# Tuning a minibinder against a DUF4279 domain

The target is a DUF4279 domain-containing protein from Actinomycetota.

Target sequence: MAVILSRASIRIMSRELRPDDISAALGVPPTEAFEAGSPVGGRSARVYEQSVWILESGISPDRPLVDHLTSLLARVQDESRLAALRKLSDQCEIDWICFLSHADGQGTVGFPADVLRRLAAVPAGLVLDLYDE

Starting binder: MSEIEKLLDEIEKSLEKADSPEEAYKILKLLRKLLKKIDKMSIEELEKAAEYAKFLQGYMFYIGNNYERAKHIYYKFKEKIKELKSQ

Backbone model:
């Protein structure tokens, strides 16, 4: 039995910065962004209480989680972007968001040591969200 | 009302009033029940379900990491709509 789908993203949230500020600091546009105070939509009166900036890996969900993370690391691994991420962490919460879907039973996901070191260079939490189909 | 119509109505009403993690999890469960019936849903019903999953994604933002589950469900409804429109 194995993981059916994998997705990964970098998520940056801030009560102080707008998504455009985050994009400018990183020199990278997001896949999806929501500004604090904007409506979540539909019939709800709720608004986003923080700005949300999301960069998705953009590769097929058929690919293993490590491939998604490696793709994202390639986008942010240069020294200037890592420095920008460290500075952003003073005003933002940064997370690696990993989504894994599976069907009936158990599976494993492994992280090569070099991937773990590269992930840890970003001042971010690591979140694994597991979904049973 | 059909079972699908009842579920859609219940989700809509719940989304209007939801203001807690517990209510958000209930809506997620209802969307999962719809997914079990996905092959019996019309395009109009699928579009409503996708809209509700999208709203839940934004709403679940405050209860941690469950918004990816709502996004996943959203993609399942959207892919089904795409499949039906390509027939």
């Amino acid at each position: 039995m194995a993981v059916i789908l994998s997705r990964a993203s970098i998520r940056i949230m801030s009560r102080e910065l707008r998504p455009d500020d985050i994009s400018a600091a990183l020199g990278v546009p997001p896949t999806e962004a929501f500004e604090a105070g904007s409506p979540v939509g539909g019939r709800s009166a709720r608004v986003y209480e923080q700005s949300v900036w999301i960069l998705e890996s953009g590769i097929s969900p058929d690919r293993p989680l490590v491939d998604h993370l490696t793709s994202l690391l390639a986008r942010v691994q240069d020294e200037s972007r890592l420095a920008a991420l460290r500075k952003l962490s003073d005003q933002c919460e940064i997370d690696w968001i990993c989504f894994l879907s599976h069907a009936d039973g158990q599976g494993t996901v492994g992280f090569p040591a070099d991937v773990l070191r590269r992930l840890a260079a970003v001042p971010a939490g690591l979140v694994l969200d597991l979904y049973d189909e | 009302m059909s079972e699908i119509e009842k579920l859609l109505d219940e989700i809509e009403k719940s989304l209007e009033k939801a203001d807690s993690p517990e209510e958000a999890y209930k809506i997620l469960k209802l969307l999962r029940k719809l997914l079990k019936k996905i092959d019996k849903m019309s395009i109009e019903e699928l579009e409503k379900a996708a809209e509700y999953a999208k709203f839940l994604q934004g709403y679940m933002f405050y209860i941690g990491n469950n918004y990816e589950r709502a996004k996943h469900i959203y993609y399942k409804f959207k892919e089904k709509i795409k499949e039906l429109k390509s027939q």

Every structure and every effect on binding described here is predicted by computer, not measured.

## Mutant 1

Q: Our reference is the starting binder. Its Tyr62 rests on the target's Arg46 and Glu49, Glu68 lies against Ile97 and Phe99, and Lys76 pairs with Glu133. With Y62Q, E68Y and K76T, is predicted binding tightened or loosened?

A: Loosened, and greatly. No reliable complex emerges, so we cannot trace the damage to any one substitution.

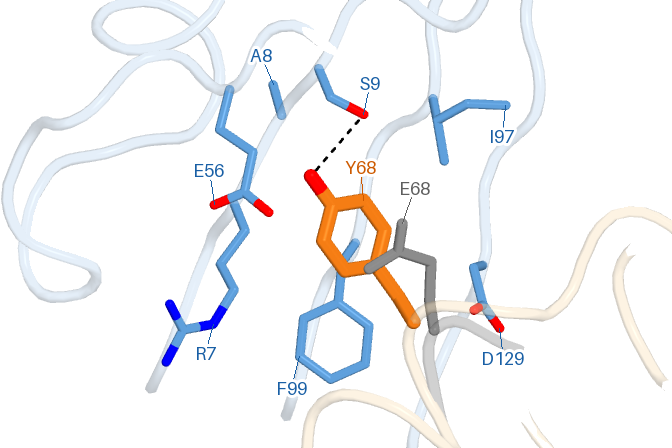
E68Y near the target's Ile97 and Phe99, with the old side chain gray, the new one orange and target residues blue. These views use one predicted model apiece and draw its polar contacts as dashes; the text goes by what most predictions agree on, which may be fewer bonds.

## Mutant 2

Q: The binder's Asn65 and Tyr67 graze the target's Arg11, while Glu68 touches Ile97 and Phe99. Is predicted binding lower or higher after N65Y, Y67E and E68D?

A: Neither; essentially the same. Glu67 forms a salt bridge with Arg11, the shorter Asp68 keeps Phe99 but loses Ile97, and Tyr65 finds no lasting partner. Gains and losses may cancel.

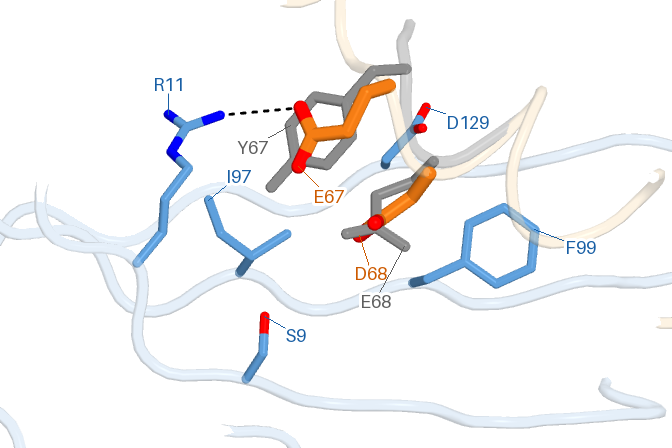
E68D and Y67E with the target's Arg11, Ile97 and Phe99.

## Mutant 3

Q: The binder's Phe55 covers the target's Gly41 and Gly42, Tyr67 brushes Arg11, and His72 sits on Phe99 and Tyr131 while hydrogen-bonding to Glu133. Do F55L, Y67D and H72W bring a predicted gain of affinity?

A: No, they reduce it sharply, leaving no trustworthy pose. Tryptophan may be too bulky for the histidine's site, though it is not tested alone.

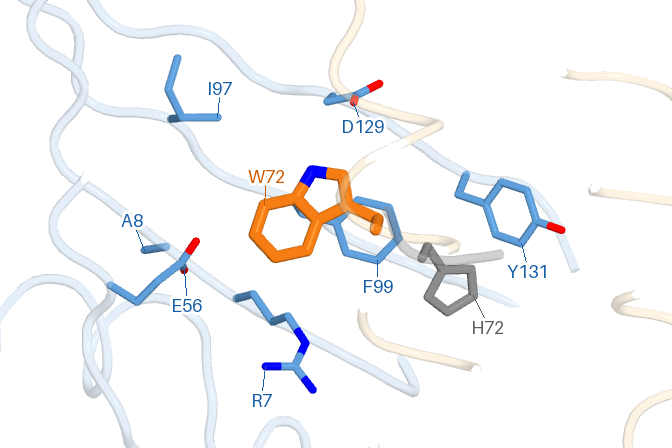
H72W beside the target's Phe99 and Tyr131.

## Mutant 4

Q: In the binder's first helix, Glu12 and Glu16 both form salt bridges with the target's Arg43; Leu15 has no regular partner. Do E12K, L15S and E16W tighten or loosen modelled binding?

A: They loosen it, by the look of it. Trp16 lies against Arg43, but Lys12 and Ser15 hold nothing. Removing both acids and placing a positive charge near an arginine plausibly explains the loss.

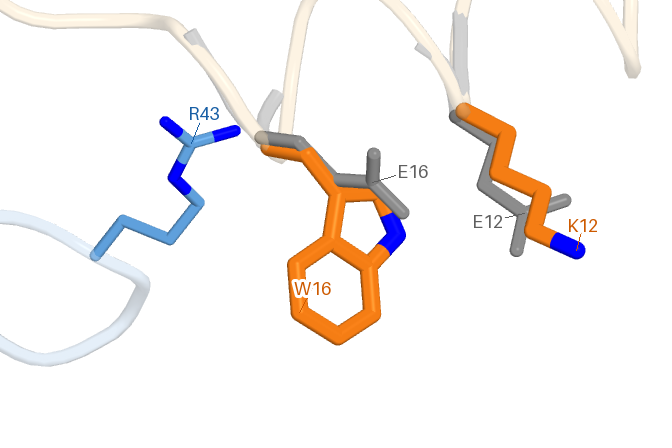
E16W and E12K by the target's Arg43, with the old binder laid onto the new pose.

## Mutant 5

Q: The binder's Asn65 skims the target's Arg11. Arg69 pairs with Asp129, leans on Tyr131 and hydrogen-bonds to Leu130's backbone, while Lys71 bridges Glu32 and Glu56. Is predicted binding lower or higher after N65Q, R69Y and K71N?

A: Far lower, with no dependable placement. The likely reason is that two positive charges facing the target's acidic side chains vanish together.

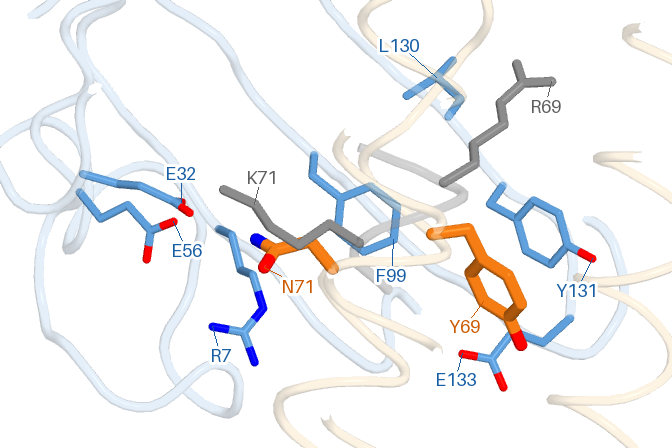
R69Y and K71N with the target's Glu32, Glu56, Leu130 and Tyr131.

## Mutant 6

Q: The binder's Tyr62 touches the target's Arg46 and Glu49, Tyr67 grazes Arg11, and His72 meets Phe99, Tyr131 and Glu133. Are Y62F, Y67H and H72E expected to raise affinity?

A: No, predicted affinity falls steeply and the pose becomes uncertain. Glutamate at 72 is a suspect, since it removes a ring from an aromatic patch and could repel Glu133.

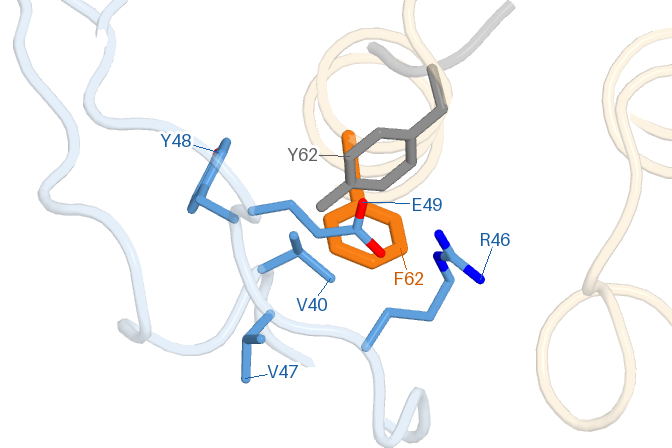
Y62F near the target's Arg46 and Glu49, with the mutant laid onto the earlier design's pose.

## Mutant 7

Q: The binder's Arg32 lies on the target's Tyr131 and hydrogen-bonds to Asp132's backbone. Tyr67 again borders Arg11, and His72 the Phe99 patch. With R32H, Y67R and H72E, is predicted binding tightened or loosened?

A: Much loosened, without a credible complex. Every mutant replacing His72 has fared this way, which suggests it matters, although each carries other changes.

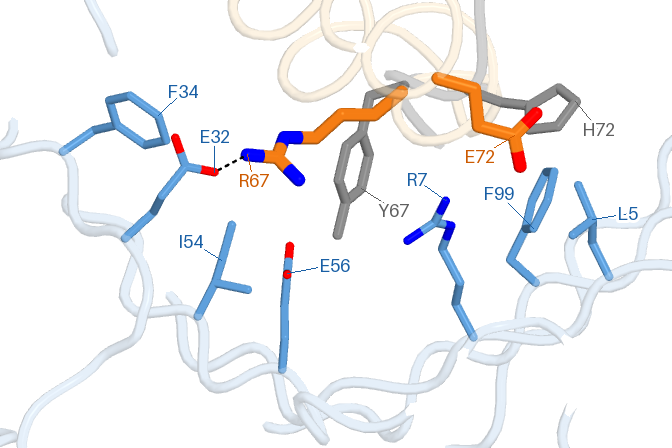
H72E and Y67R with the target's Glu32, Ile54, Glu56 and Phe99.

## Mutant 8

Q: The binder's Tyr62, in helix 3, rests on the target's Arg46 and Glu49. Is computed binding lower or higher after Y62E alone?

A: Neither; about the same, so the reference stands. Glu62 stays against Glu49 and hydrogen-bonds to its backbone, perhaps compensating for the lost Arg46 contact. The ring appears dispensable here.

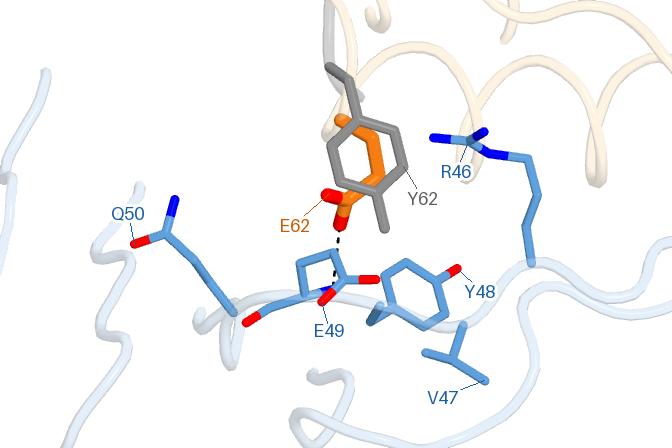
Y62E beside the target's Arg46 and Glu49.

## Mutant 9

Q: The binder's Phe61 contacts the target's Met13 and Val52, Tyr62 contacts Arg46 and Glu49, and Tyr75 lies along Arg7. Do F61A, Y62Q and Y75D give a predicted gain of affinity?

A: No, they reduce it. Gln62 reaches Tyr48 and Glu49's backbone, but Ala61 and Asp75 only skim the target, and the binder's Lys76 loses Glu133. Shedding three rings at once may sacrifice too much packing.

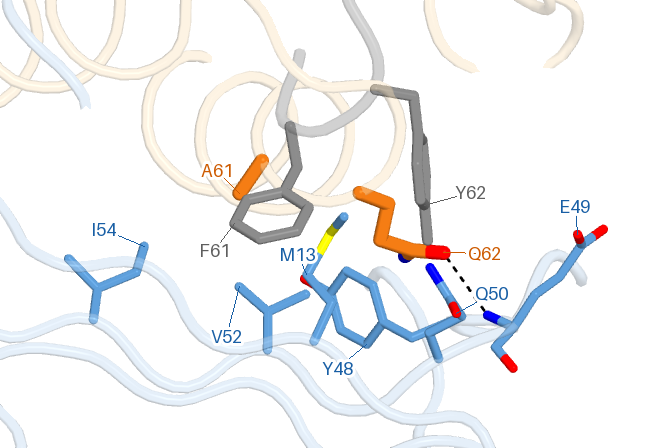
Y62Q and F61A near the target's Met13, Tyr48, Glu49 and Val52, with the old binder laid onto the new pose.

## Mutant 10

Q: The binder's Tyr59 lies against the target's Arg46. With Y59F, is predicted binding tightened or loosened?

A: Seemingly neither, and we keep tyrosine. Phenylalanine makes the same contact, so the hydroxyl probably contributes little.

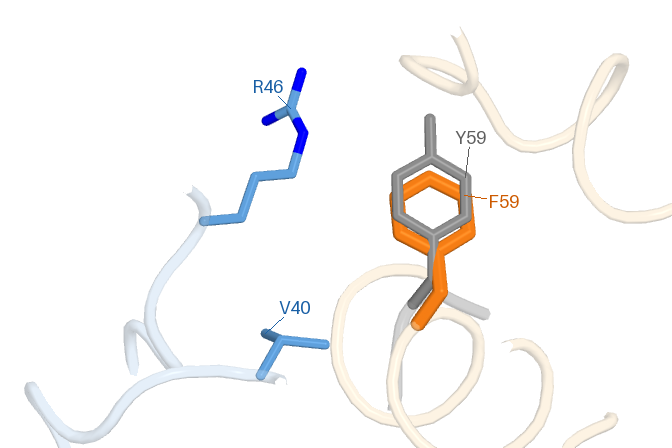
Y59F with the target's Val40 and Arg46.

## Mutant 11

Q: The binder's Lys71, in helix 4, forms salt bridges with the target's Glu32 and Glu56. Is predicted binding lower or higher after K71F?

A: Lower. Phe71 settles on the target's Arg7, which also pairs with the binder's Glu68, but both lysine bridges disappear and Glu68 sits close to the like-charged Glu56. This single substitution suggests that the acidic patch prefers a positive partner.

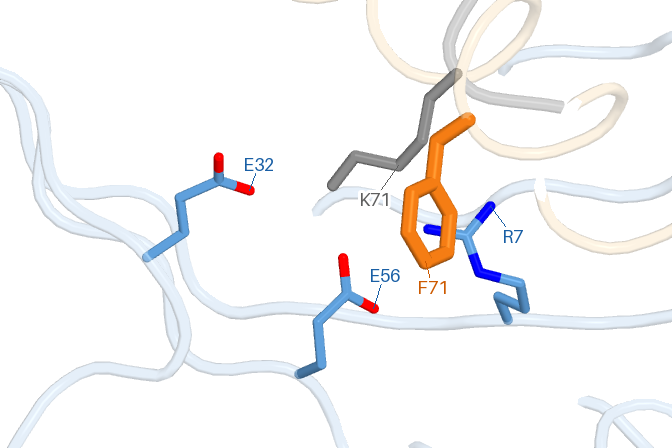
K71F among the target's Arg7, Glu32 and Glu56.

## Mutant 12

Q: The binder's loop residue Asp19 pairs with the target's Arg46, while Gly64 and Ile73 lightly touch Arg11 and Tyr131, respectively. Do D19Y, G64A and I73N improve predicted affinity?

A: No, it drops heavily, and no convincing pose remains. The modest contacts involved do not explain this. Possibly the loop at 64 needs glycine's flexibility, or the polar Asn73 unsettles helix 4.

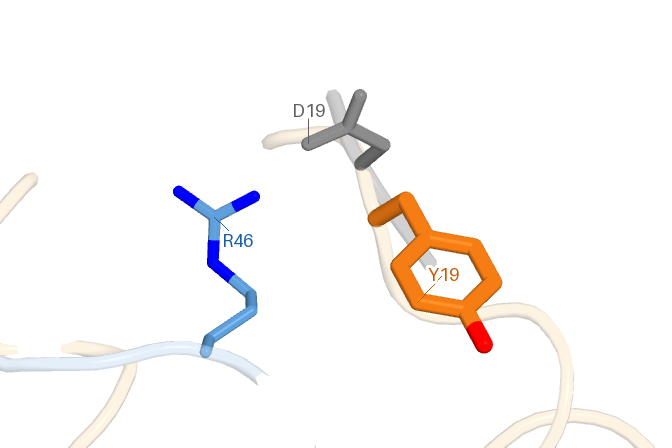
D19Y beside the target's Arg46.

## Mutant 13

Q: The binder's Asp19 bridges to the target's Arg46, Phe61 sits on Met13 and Val52, and Ile73 brushes Tyr131. With D19T, F61W and I73L, is modelled binding tightened or loosened?

A: Loosened, by the look of it. Thr19 trades the salt bridge for a backbone hydrogen bond, Trp61 adds contact with Tyr48, and Leu73 still just brushes Tyr131. The cause is unclear, but extra contact evidently guarantees nothing.

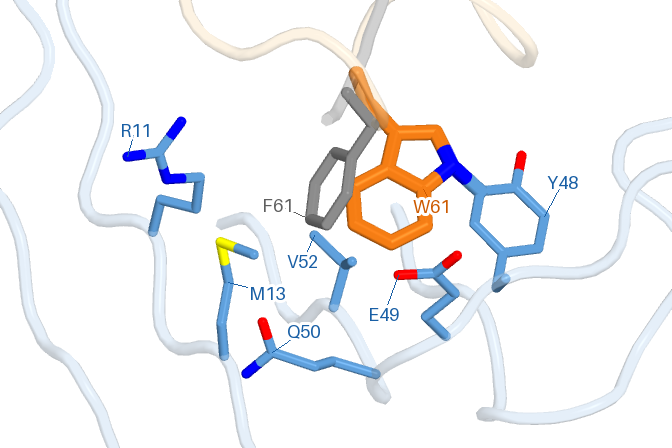
F61W with the target's Met13, Tyr48 and Val52.

## Mutant 14

Q: The binder's Arg32 holds the target's Tyr131 and Asp132's backbone, Phe61 touches Met13 and Val52, and Glu68 touches Ile97 and Phe99. Is predicted binding lower or higher after R32K, F61A and E68D?

A: Higher, and this mutant becomes the reference. Lys32 preserves the arginine's contacts, Ala61 meets Phe34 and Val52, and Asp68 keeps Phe99 despite nearing the like-charged Asp129. The binder's Gln57 also gains a hydrogen bond to the target's Glu32. Smaller side chains may let the helices reseat, but F61A and E68D have each appeared without a gain, so credit belongs to the combination.

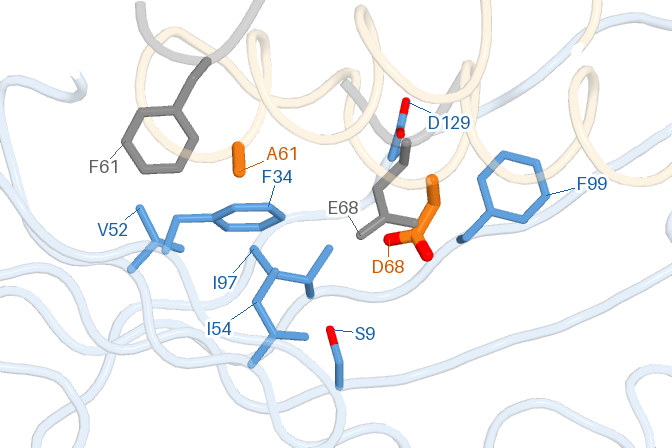
F61A and E68D with the target's Phe34, Val52, Phe99 and Asp129.

## Mutant 15

Q: In the new reference, the binder's Tyr67 hydrogen-bonds to the target's Glu32 and rests on Ile54. Is Y67R predicted to be a gain-of-affinity substitution?

A: Yes, affinity improves in the model, and Arg67 joins the reference. It retains Ile54 and forms salt bridges with Glu32 and Glu56, so a long, positive side chain seems well matched here. Mutant 7 also had Y67R, but in a different background that lacked His72.

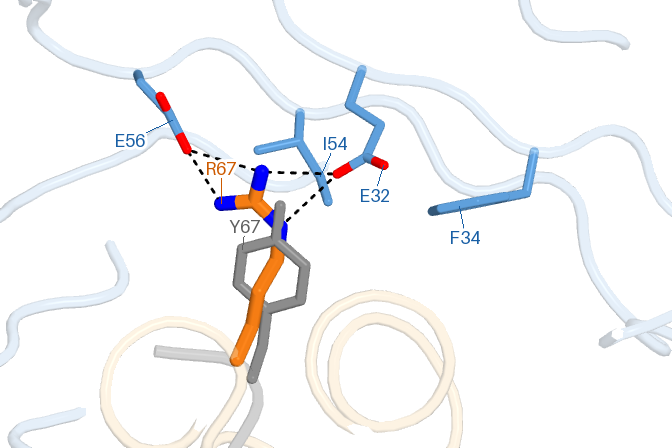
Y67R with the target's Glu32, Ile54 and Glu56.

## Mutant 16

Q: The binder's Asp19 now lies against the target's Arg46, Ile63 has no steady partner, and Ile73 rests on Tyr131. With D19L, I63A and I73M, is predicted binding tightened or loosened?

A: Tightened, by the look of it, and all three enter the reference. Leu19 and Met73 keep the same partners, Ala63 still has none, and the binder's Leu15 and Phe55 gain contact with the target's Arg43. Nonpolar packing along the arginines' stems may help, but no substitution is isolated.

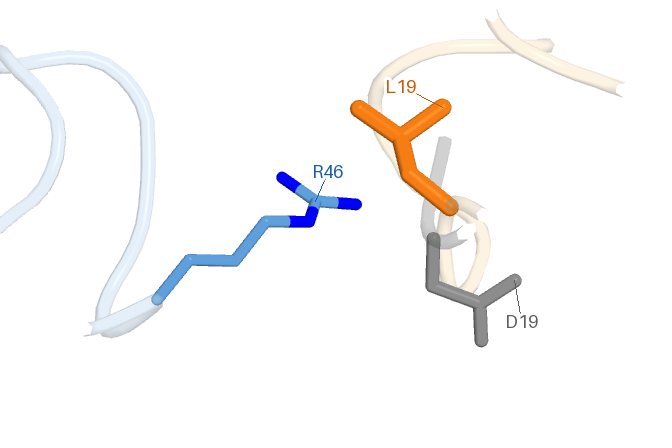
D19L against the target's Arg46.

## Mutant 17

Q: The binder's Glu12 pairs with the target's Arg43, Leu35 grazes Tyr131, and Tyr62 now spans Tyr48, Glu49 and Val52. Is computed binding lower or higher after E12L, L35I and Y62M?

A: Lower, so the reference stays. Leu12 touches Arg43 without a salt bridge, Met62 retains only Tyr48, and Ile35 changes little. The lost charge pair, also missing in mutant 4, and the thinner packing are both plausible causes.

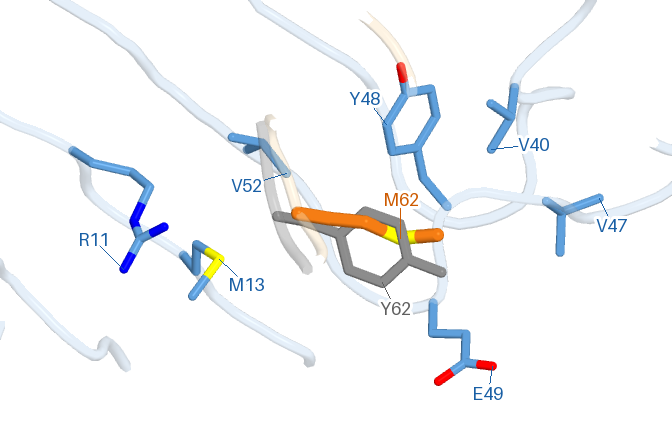
Y62M near the target's Tyr48, Glu49 and Val52.

## Mutant 18

Q: The binder's Ala18 skims the target's Arg46, Leu19 lies against it, and Gly58 makes a backbone hydrogen bond with Tyr48. Do A18V, L19I and G58P yield a predicted gain of affinity?

A: No, they reduce it greatly. Val18 and Ile19 make only glancing contacts, and the binder's Leu15 loses Arg43. Pro58 keeps the hydrogen bond and reaches Phe34, but proline may distort helix 3, while the branched residues may reshape the loop.

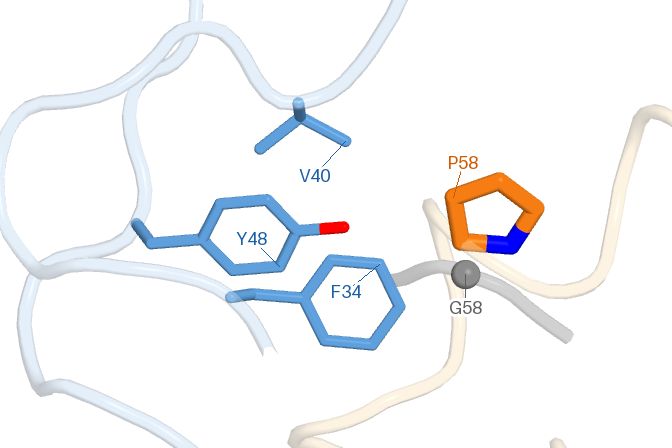
G58P with the target's Phe34, Val40 and Tyr48.

## What this target wants

The best design is mutant 16, predicted to bind far better than the start. It carries D19L, R32K, F61A, I63A, Y67R, E68D and I73M.

Final binder: MSEIEKLLDEIEKSLEKALSPEEAYKILKLLKKLLKKIDKMSIEELEKAAEYAKFLQGYMAYAGNNRDRAKHMYYKFKEKIKELKSQ

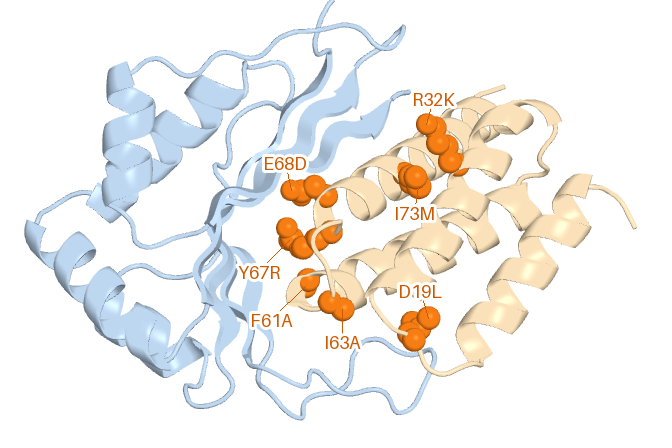
The final complex, with the target pale blue, the binder pale orange and side chains that differ from the start as orange spheres.

The predictions favor an interface centered on the binder's helix 4. Long, positive side chains at 67 and 71 suit the target's Glu32 and Glu56 patch, and these two positions have the clearest support, from single substitutions. The binder's Arg69 meets the target's Asp129, and His72 fits against Phe99, Tyr131 and Glu133. The binder's Lys32 and Met73 add contact with Tyr131, Tyr75 lies on Arg7, and Lys76 pairs with Glu133.

Toward the target's Arg43 and Arg46, the models favor an acid at binder position 12, with nonpolar packing from Leu15, Leu19 and Phe55. Small residues at binder positions 61 and 68 work in combination with Lys32. Positions 59 and 62 tolerate some change in the starting design, though Tyr62 packs more broadly in the final one.

Avoid removing the positive charge at binder position 71. On the weaker evidence of combined substitutions, also avoid replacing the binder's Glu12, Gly64, Arg69 or His72, or putting proline into helix 3.